Antibody Fv design against a Marinilabiliales four helix bundle protein

A phenylalanine stands out among the many charged side chains on one helical face of the target, a four helix bundle protein from Marinilabiliales. The binder is an antibody Fv directed at that face. All structures and outcomes described here come from computational prediction and assessment of the interface, and none has been measured.

Target sequence: MKNYPHSSFFDFESLELYKKSLDFTDFVYDLIIRFPKEERFELGSQLNRAATSISLNIAEGCGESIPLSLRYLRIVRGSIRECLASSTIAFRRNYIDEQSYIEARTSLTELSKLAAGYKKFLNRKLNK

Starting design: VH: EVQLVESGGGLVQPGRSLRLSCAASGFTSRFGSLHWVRQVPGKGLEWVSGIRLFDGSTGYVKSVKGRFTISRDNAKNSLYLQMNSLRAEDTALYYCVKERGGGSWRGGFDSWGQGTLVTVSS VL: DIQMTQSPSTLSASVGDRVTITCRASQSIKDDVAWYQQKPGKAPKFLIYKADILHRGTPSRFSGSGDGTEFSLTISSLQPDDFATYYCLETYSSPSTFGQGTKVEIK

Here is the predicted structure of the unmutated complex.
């Protein structure tokens, strides 16, 4: 049973962008545990907020007017960039290893591409 | 909830082959790893092999390297262990397990199947 | 490979007792230790990771400690459900190594 039962009522839950963003929040949780304890409430808190913001803004934008959905996607893109910057800082300070940084960067690149694809989809619907 | 169901165990003669399967469900994440851990009945636990979900990289305990091959079918969300040139010391209950973590950090085997018994005997 | 040595091999205790199981690593492994509980005929159950972090669903009477080479699992007030075999696992290296196990039996 691959598909976890999810409410068909909440249509954003089937979006690939949303599902992958949730996986990234779980990855970030495990990443932050490795930070020095003082950094968990500084750099770690910042990374967690940015990662969570990706998922929350996808959910909020889904079901809105197309112009409003596009505005939420702009926030999503900003949060992806913030996650990359925060992960890069963590790597440069040796809080996380190179493989963890590669996984973060690759995942954020994928999220960025998915967000761009969804933006293109919405723009096509807007011009009809 | 993560669920892992092993199959394919049985009685085989030394030198023969067997393929274990693990049907996985309740997760879609590409982070972490899947593994085989074995236990001789009444004895301790031994890690056998693992595959990282993110990039498919694999590892093996020395005693099985070259004989066993771990693989994964992403479409079916299934894990396999091809066991060739089986020996008596490979007799054990084989667990499919999921490990949390990322990169080189390992967070522990947090989900276990019930195991499938492999007996290698003449 | 890293060797993980558990002690004692067997521990007899009564309900309500405080019990402690130790695990020693052959080299420093920081806090990269996990603990498992296994009952006969069942798969191991994940209890603790990173030496002292309780896995979701682990009763609060369980605690872990240690850093470097010495680690312990403590049950503050043993319950009937806690009679089982306990294993430590080092997660510092590949391959990961389990301890031999500690069987906790009713006195």
């Amino acid at each position: 049973m691959k598909n976890y039962p999810h409410s068909s009522f909440f249509d954003f839950e089937s979006l690939e962008l949303y599902k992958k963003s949730l996986d990234f929040t779980d990855f970030v949780y495990d990443l932050i545990i490795r930070f020095p304890k003082e950094e968990r409430f500084e750099l770690g808190s910042q990374l967690n907020r940015a990662a969570t913001s990706i998922s929350l803004n996808i959910a909020e934008g889904c079901g809105e007017s197309i112009p409003l959905s596009l505005r939420y996607l702009r926030i999503v893109r900003g949060s992806i960039r913030e996650c990359l910057a925060s992960s890069t800082i963590a790597f440069r300070r040796n809080y996380i290893d190179e493989q963890s940084y590669i996984e973060a960067r690759t995942s954020l690149t994928e999220l960025s591409k998915l967000a761009a694809g969804y933006k293109k989809f919405l723009n096509r619907k807007l011009n009809k | 909830e993560v669920q892992l169901v092993e199959s394919g165990g049985g009685l085989v003669q030394p030198g023969r082959s067997l393929r274990l399967s693990c049907a996985a469900s309740g997760f879609t994440s590409r982070f972490g790893s899947l593994h085989w851990v074995r236990q001789v009945p009444g004895k301790g636990l031994e890690w056998v092999s693992g595959i990282r979900l993110f990039d498919g990289s694999t590892g093996y305990v020395k005693s099985v390297k070259g004989r066993f091959t771990i693989s994964r079918d992403n479409a079916k969300n299934s894990l396999y262990l091809q066991m060739n040139s089986l020996r008596a010391e490979d007799t054990a209950l084989y667990y499919c397990v999921k490990e949390r973590g990322g990169g080189s950090w390992r967070g522990g085997f947090d989900s276990w199947g019930q195991g499938t018994l492999v007996t290698v005997s003449s | 490979d890293i060797q993980m040595t558990q002690s004692p091999s067997t521990l007899s205790a009564s309900v309500g007792d405080r019990v402690t199981i130790t695990c020693r690593a052959s080299q420093s492994i920081k806090d990269d230790v996990a603990w498992y509980q296994q009952k006969p005929g069942k798969a191991p159950k994940f209890l603790i990771y990173k030496a002292d972090i309780l896995h979701r669903g682990t009763p609060s009477r369980f605690s872990g400690s240690g850093d470097g080479t010495e680690f312990s699992l403590t049950i503050s007030s043993l319950q009937p459900d806690d009679f089982a075999t306990y294993y430590c696992l080092e997660t510092y290296s590949s391959p990961s190594t389990f301890g031999q196990g500690t069987k906790v039996e009713i006195k």

Residues are numbered sequentially along each chain, not by an antibody scheme. In the starting model, heavy F31 in CDR-H1 rests against that phenylalanine, target F27, and against target D23. Heavy R30 forms a salt bridge with target E110 but lies near the like charge of target K20. In CDR-H2, heavy F54 covers target E103 and T106. In CDR-H3, heavy R100 pairs with target D30, heavy W105 lies against target D30 and R34, and heavy G102, G103 and S104 make hydrogen bonds among target R34, D97, S100 and E103. Light Y49 and K50 meet target I33. This design is the first running best.

Taken alone, the heavy S104Y variant is predicted to bind the target more tightly than the running best. The serine, in CDR-H3, has both side-chain and backbone hydrogen bonds with target D97. Tyrosine keeps the backbone bond and trades the other for packing against target D97 and Q99, which suggests that covering more surface is worth more here than a small polar contact. The substitution is carried forward.

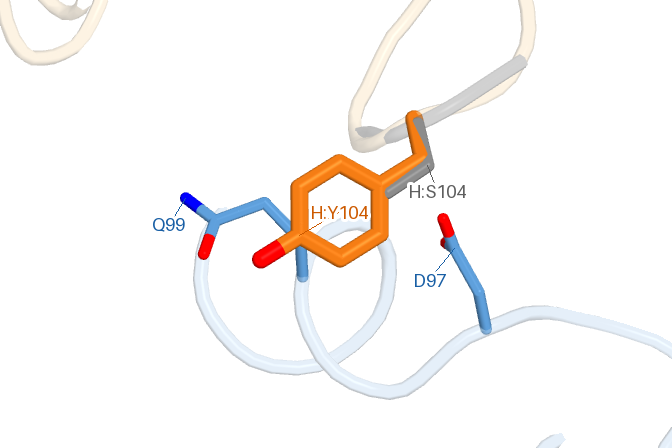
Heavy S104Y beside target D97 and Q99, with the old side chain in gray, the new one in orange and target residues in blue. Only one of the repeated predictions is pictured each time, with dashes for its possible hydrogen bonds; only those that persist from model to model count as bonds in the text.

Grafting heavy T28K + F54W + Y104S onto the running best greatly loosens its predicted grip on the target. Beforehand, heavy T28 in CDR-H1 only grazes target D23, heavy F54 lies on target E103 and T106, and heavy Y104 covers target D97 and Q99. The variant has no reliable placement, so its contacts cannot be read. It undoes the previous gain, but the loss cannot be assigned to any one substitution, and none is kept.

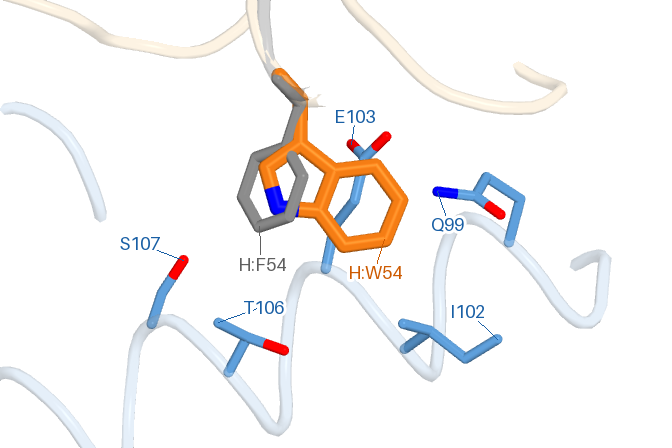
Heavy F54W near target E103, T106 and S107, with the variant laid onto the earlier design's pose.

Heavy F54W + G102S is flagged in the prediction as probably far looser than the running best. It enlarges the ring over target E103 and T106 and adds a side chain to a CDR-H3 glycine that has backbone hydrogen bonds with target R34 and S100. Either could disturb a close fit, but the modelled complex is too uncertain to show whether that happens. The running best stands.

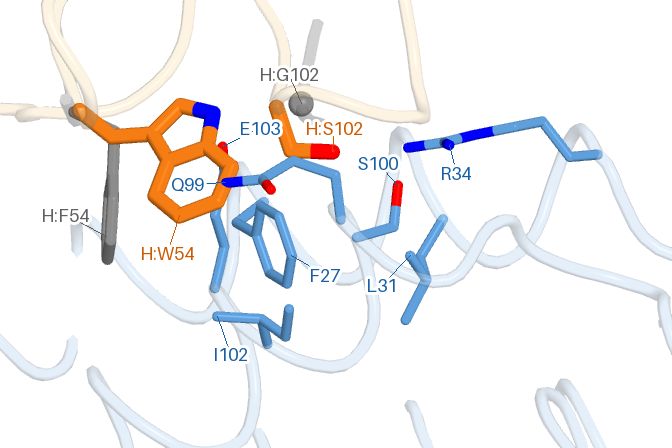
Heavy F54W + G102S overlaid on the earlier pose, near target F27, R34, S100 and E103.

Heavy T28K + F54W + G102S, when compared with the running best, produces much looser computed binding. This is the previous pair with a lysine added near target D23. Opposite charges might be expected to attract there, yet the lysine does not restore a dependable pose, and the set is dropped.

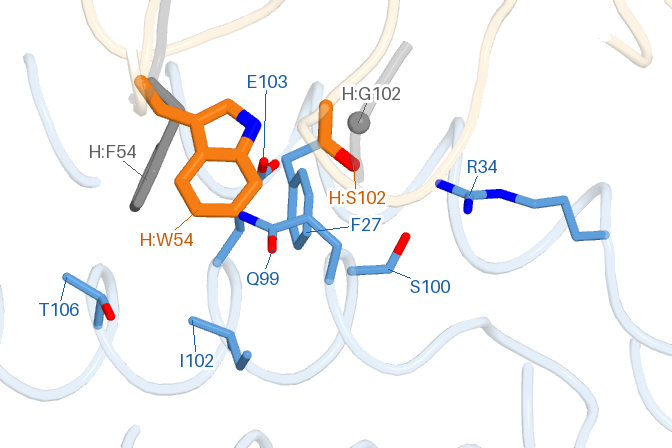
Heavy F54W + G102S among target F27, R34, E103 and T106, with the variant placed on the earlier pose.

The predicted effect of heavy F54W + heavy G102S + light Y49L on binding, judged against the running best, is an improvement. Heavy W54 covers target E103 and T106 as the phenylalanine does. Heavy S102 keeps the backbone hydrogen bond with target S100, bonds to target R34 and S100 through its side chain, and touches target F27. A small hydroxyl side chain appears to suit this partly polar, partly aromatic spot. In the framework, light Y49 has a hydrogen bond to target Y29 and leans on target I33, whereas leucine only brushes I33. Heavy F31 also loses contact with target D23 and S107, and heavy G101 loses its backbone hydrogen bond with target D30.

The same heavy pair fares badly without light Y49L, so the leucine makes the difference in this background. Its contacts do not explain why, though a smaller residue may let the Fv settle in a way that accommodates the heavy substitutions. All three are carried forward.

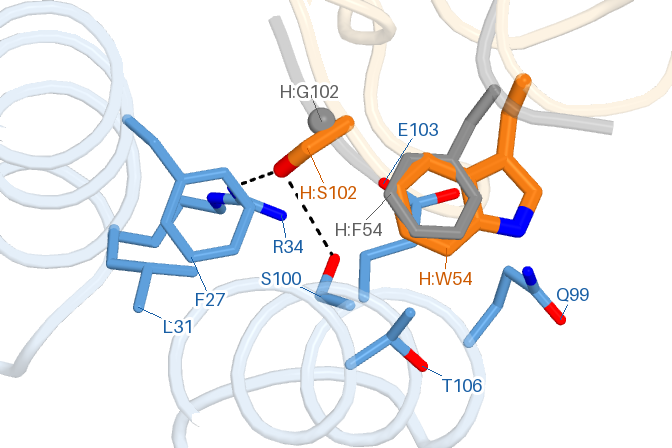
Heavy G102S + F54W with target F27, R34, S100, E103 and T106.

The heavy T28K variant is expected to lose a great deal of affinity for the target. In the current running best, the threonine has a hydrogen bond to target D23, and with lysine no trustworthy pose emerges. This time the substitution is isolated. The likely reading is that a short hydroxyl side chain fits beside target D23 better than a long cation, which may also be repelled by nearby target K19. The threonine stays.

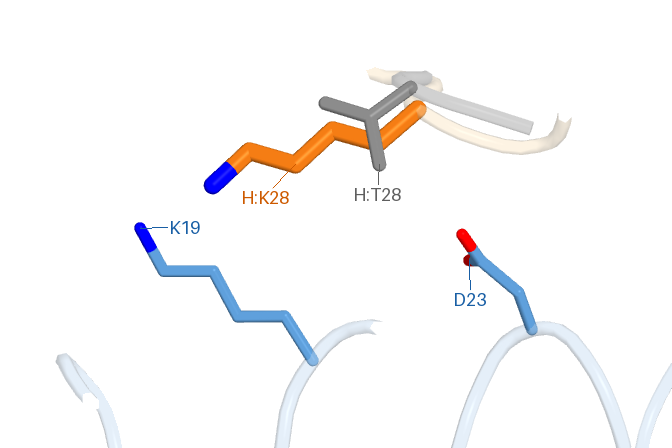
Heavy T28K superposed on the earlier pose, beside target K19 and D23.

Taken alone, the heavy R52Y variant may well bind far less tightly than the running best, according to the prediction. The arginine, in CDR-H2, forms a salt bridge with target E103. Tyrosine cannot supply that charge, and the variant finds no well-defined position on the target. Losing the ion pair is a plausible cause, although a poorly fitting ring could contribute. The arginine is retained.

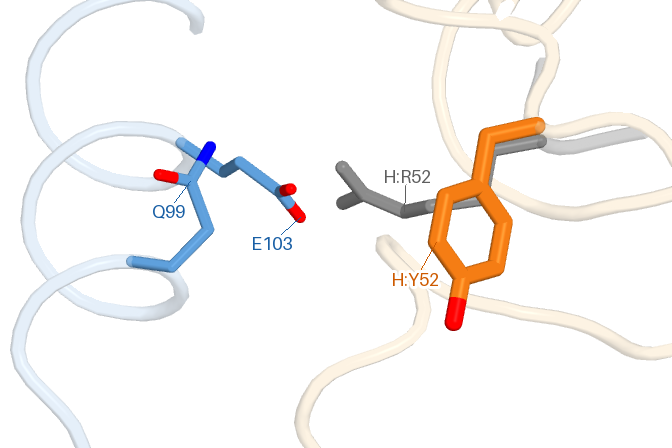
Heavy R52Y laid onto the earlier pose, next to target Q99 and E103.

Grafting heavy S29H + W54H + G101R onto the running best sharply loosens its modelled grip. Before the change, heavy S29 sits against target D23, heavy W54 covers target E103 and T106, and heavy G101 just reaches target D30. Two small residues become bulky while the large ring becomes smaller and more polar. Without a credible pose, crowding cannot be told from lost packing, and none of the three is adopted.

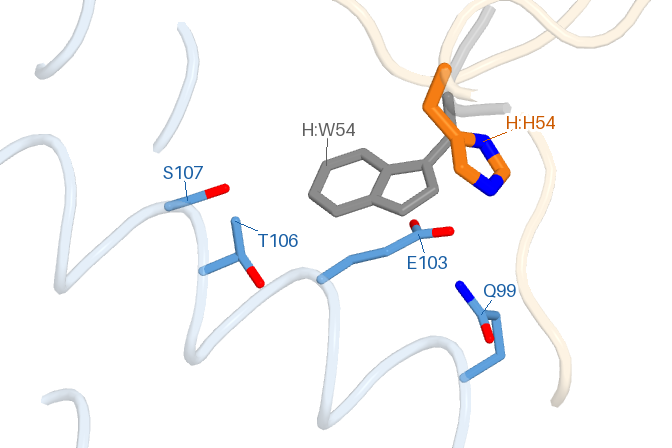
Heavy W54H near target E103, T106 and S107, with the variant overlaid on the earlier pose.

Heavy W54Y + G103Y is flagged as probably much looser in predicted binding than the running best. Heavy G103 has a backbone hydrogen bond with target E103, the same residue that heavy W54 lies against. Glycine allows a close approach and unusual backbone angles, so a ring there may distort CDR-H3. That remains an inference, since the variant's placement is uncertain and the tryptophan changes too. The pair is set aside.

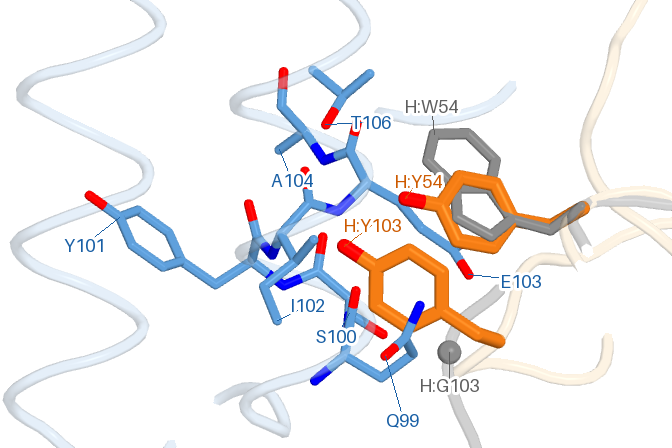
Heavy W54Y + G103Y placed on the earlier pose, among target Q99, S100, E103 and T106.

Heavy F31M, when compared with the running best, produces far looser predicted binding. The phenylalanine lies against target F27, and its replacement leaves the complex without a reliable arrangement. Methionine is also hydrophobic but is flexible and has no flat face, which suggests that this contact depends on ring shape as well as nonpolar character. Heavy F31 stays.

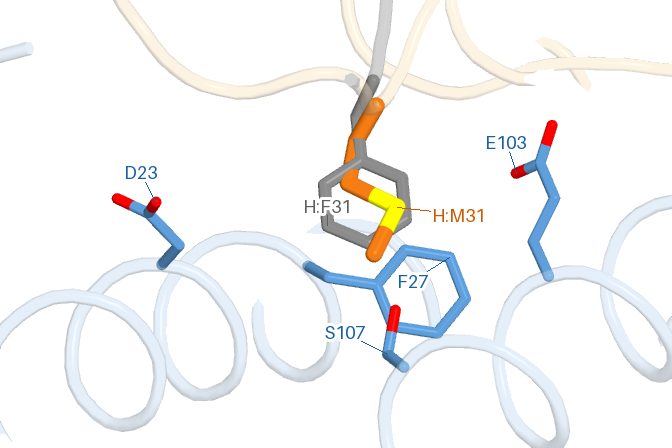
Heavy F31M with target D23, F27, E103 and S107.

The computed effect of heavy R52N + S102I on binding, judged against the running best, is a large reduction. Asparagine cannot reproduce the salt bridge from heavy R52 to target E103. Isoleucine lacks the hydroxyl with which heavy S102 bonds to target R34 and S100, and it brings branched bulk beside target F27. Both changes could be costly, but no dependable pose is available and their effects are not separated. Neither is kept.

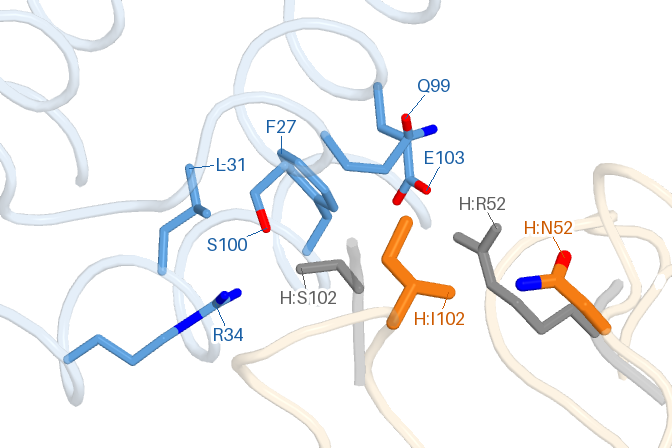
Heavy S102I + R52N superposed on the earlier pose, near target F27, R34, S100 and E103.

The heavy S29R + W54L variant is expected to lose much of the running best's affinity. A long cation replaces the small serine against target D23, and leucine offers less surface than tryptophan to target E103 and T106. The new contacts cannot be placed with confidence. As with heavy T28K, a variant with added positive charge near target D23 fares poorly, though here the missing ring could equally be responsible. The running best is unchanged.

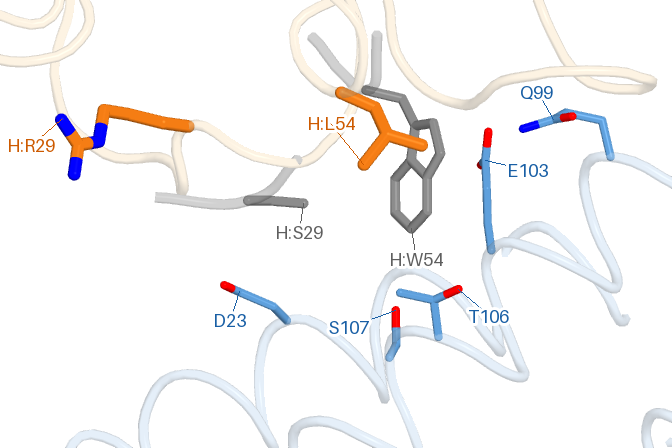
Heavy W54L + S29R laid onto the earlier pose, with target D23, E103 and T106.

The heavy W54F + Y104S variant is predicted to bind about as tightly as the running best. Both positions return to their starting residues. Phenylalanine still covers target E103 and T106, while serine keeps the backbone bond with target D97 and exchanges contact with target Q99 for a side-chain bond to D97. Heavy F31 regains target D23 and S107, and heavy S102 adds a backbone hydrogen bond with target R34. These gains may offset the smaller side chains, so the earlier advantage of tyrosine could depend on its surroundings. The running best keeps heavy W54 and Y104.

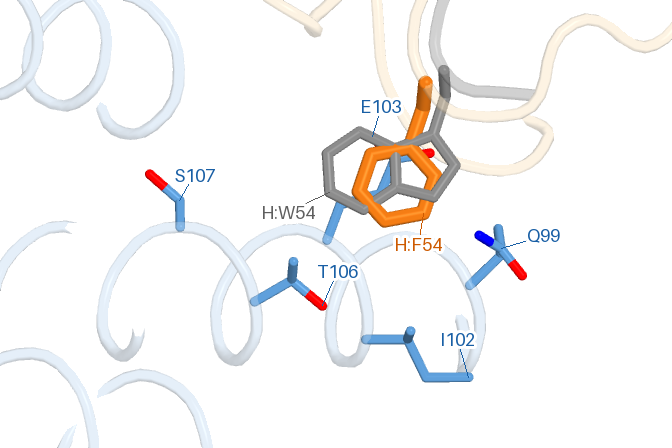
Heavy W54F beside target Q99, E103, T106 and S107.

Grafting heavy W54F + S102G + Y104S onto the running best loosens its predicted grip. Heavy F54 and S104 make the same contacts as in the previous variant. Heavy G102 retains the backbone bond with target S100 but gives up the serine's contact with target F27 and its side-chain bonds to target R34 and S100. Heavy F31 again recovers target D23 and S107, and heavy G101 regains its backbone bond with target D30, apparently without making up the deficit. Only heavy S102G separates this variant from the previous neutral one, which is good evidence that the serine contributes. The reversions are not kept.

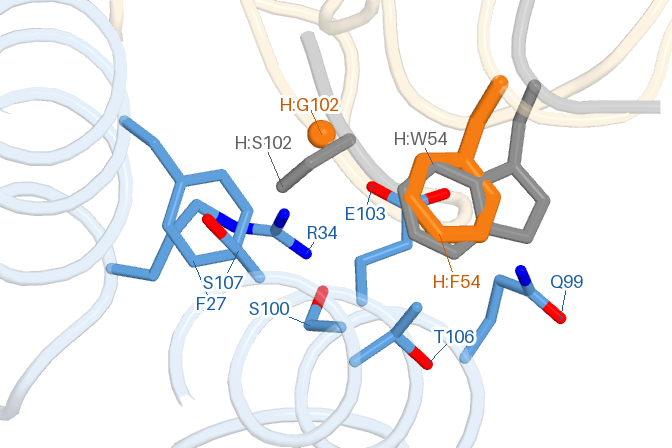
Heavy S102G + W54F with target F27, R34, S100, E103 and T106.

Heavy W54Y + G103H is flagged by the modelling as probably far looser than the running best. The tryptophan's packing on target E103 and T106 and the glycine's backbone bond with E103 give way to an unresolved pose. This echoes heavy W54Y + G103Y and fits a lack of room at heavy position 103. Both variants also carry heavy W54Y, however, so the glycine's role remains unproven. The pair is dropped.

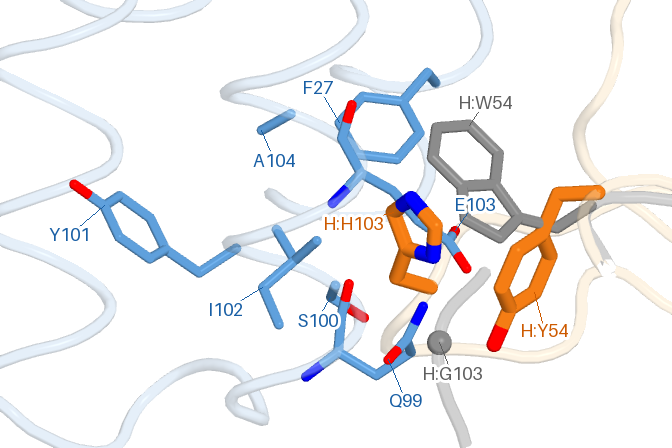
Heavy G103H + W54Y overlaid on the earlier pose, near target F27, Q99, S100 and E103.

Heavy F27V + Y104K, when compared with the running best, produces tighter predicted binding. Heavy position 27, in CDR-H1, has no consistent contact with the target as either phenylalanine or valine. Heavy K104 keeps the backbone bond with target D97 and lies against that residue, whereas the tyrosine lies against target Q99. A positive charge near the aspartate may help, although no salt bridge is modelled. Elsewhere, heavy F31 regains target D23, heavy T28 loses its hydrogen bond to target D23, and heavy S102 loses its side-chain bond to target S100. The valine could be acting indirectly through the shape of CDR-H1, so neither substitution can take the credit alone. Both are carried forward.

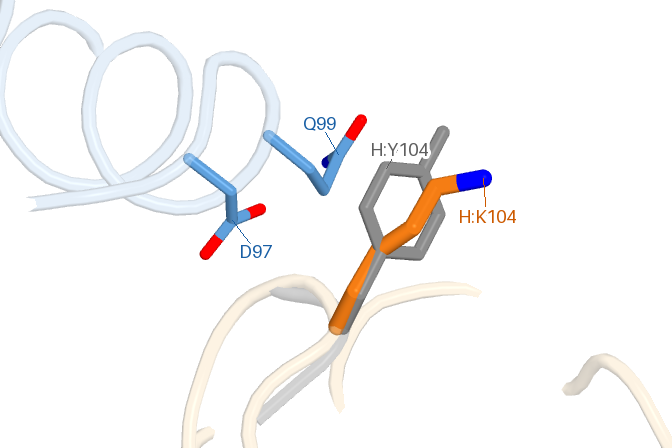
Heavy Y104K beside target D97 and Q99.

The best design overall is this variant, which differs from the start by heavy F27V + F54W + G102S + S104K and light Y49L. It is predicted to bind far better than the starting design, and its interface is modelled with confidence.

Final design: VH: EVQLVESGGGLVQPGRSLRLSCAASGVTSRFGSLHWVRQVPGKGLEWVSGIRLWDGSTGYVKSVKGRFTISRDNAKNSLYLQMNSLRAEDTALYYCVKERGSGKWRGGFDSWGQGTLVTVSS VL: DIQMTQSPSTLSASVGDRVTITCRASQSIKDDVAWYQQKPGKAPKFLILKADILHRGTPSRFSGSGDGTEFSLTISSLQPDDFATYYCLETYSSPSTFGQGTKVEIK

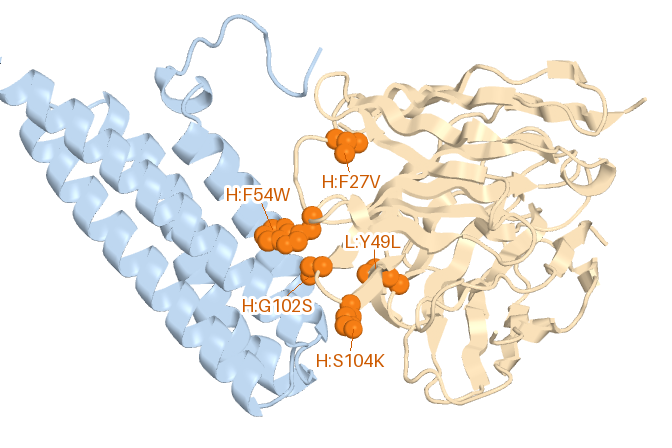
The whole final complex, with the target in pale blue, the binder in pale orange and the side chains that differ from the start as orange spheres.

The predictions favor a binder that meets target F27 with an aromatic ring at heavy position 31 and a small hydroxyl side chain at heavy position 102, where serine also bonds with target R34 and S100. Complementary charges surround this center: heavy R52 pairs with target E103, heavy R30 with target E110, heavy R100 with target D30 and light D52 with target K37. Of these, only heavy R52 is tested by substitution. Heavy W105 lies across target D30, I33 and R34, and light K50 and I53 also meet target I33, all likewise untested.

At heavy position 54, the favored designs cover target E103 and T106 with tryptophan or phenylalanine. Heavy position 104 is more permissive, keeping its backbone bond with target D97 as serine, tyrosine or lysine, and the best prediction combines lysine there with heavy V27. Heavy W54 and S102 are favored together with leucine at light position 49, and not with the original tyrosine.

The predictions argue most directly against lysine at heavy position 28, methionine at 31 and tyrosine at 52. With less certainty, because those substitutions come only in combinations, they favor keeping heavy S29, G101 and G103 small and avoiding isoleucine at heavy position 102. A nearby acidic residue on this target is not, by itself, a reason to introduce a long positive side chain.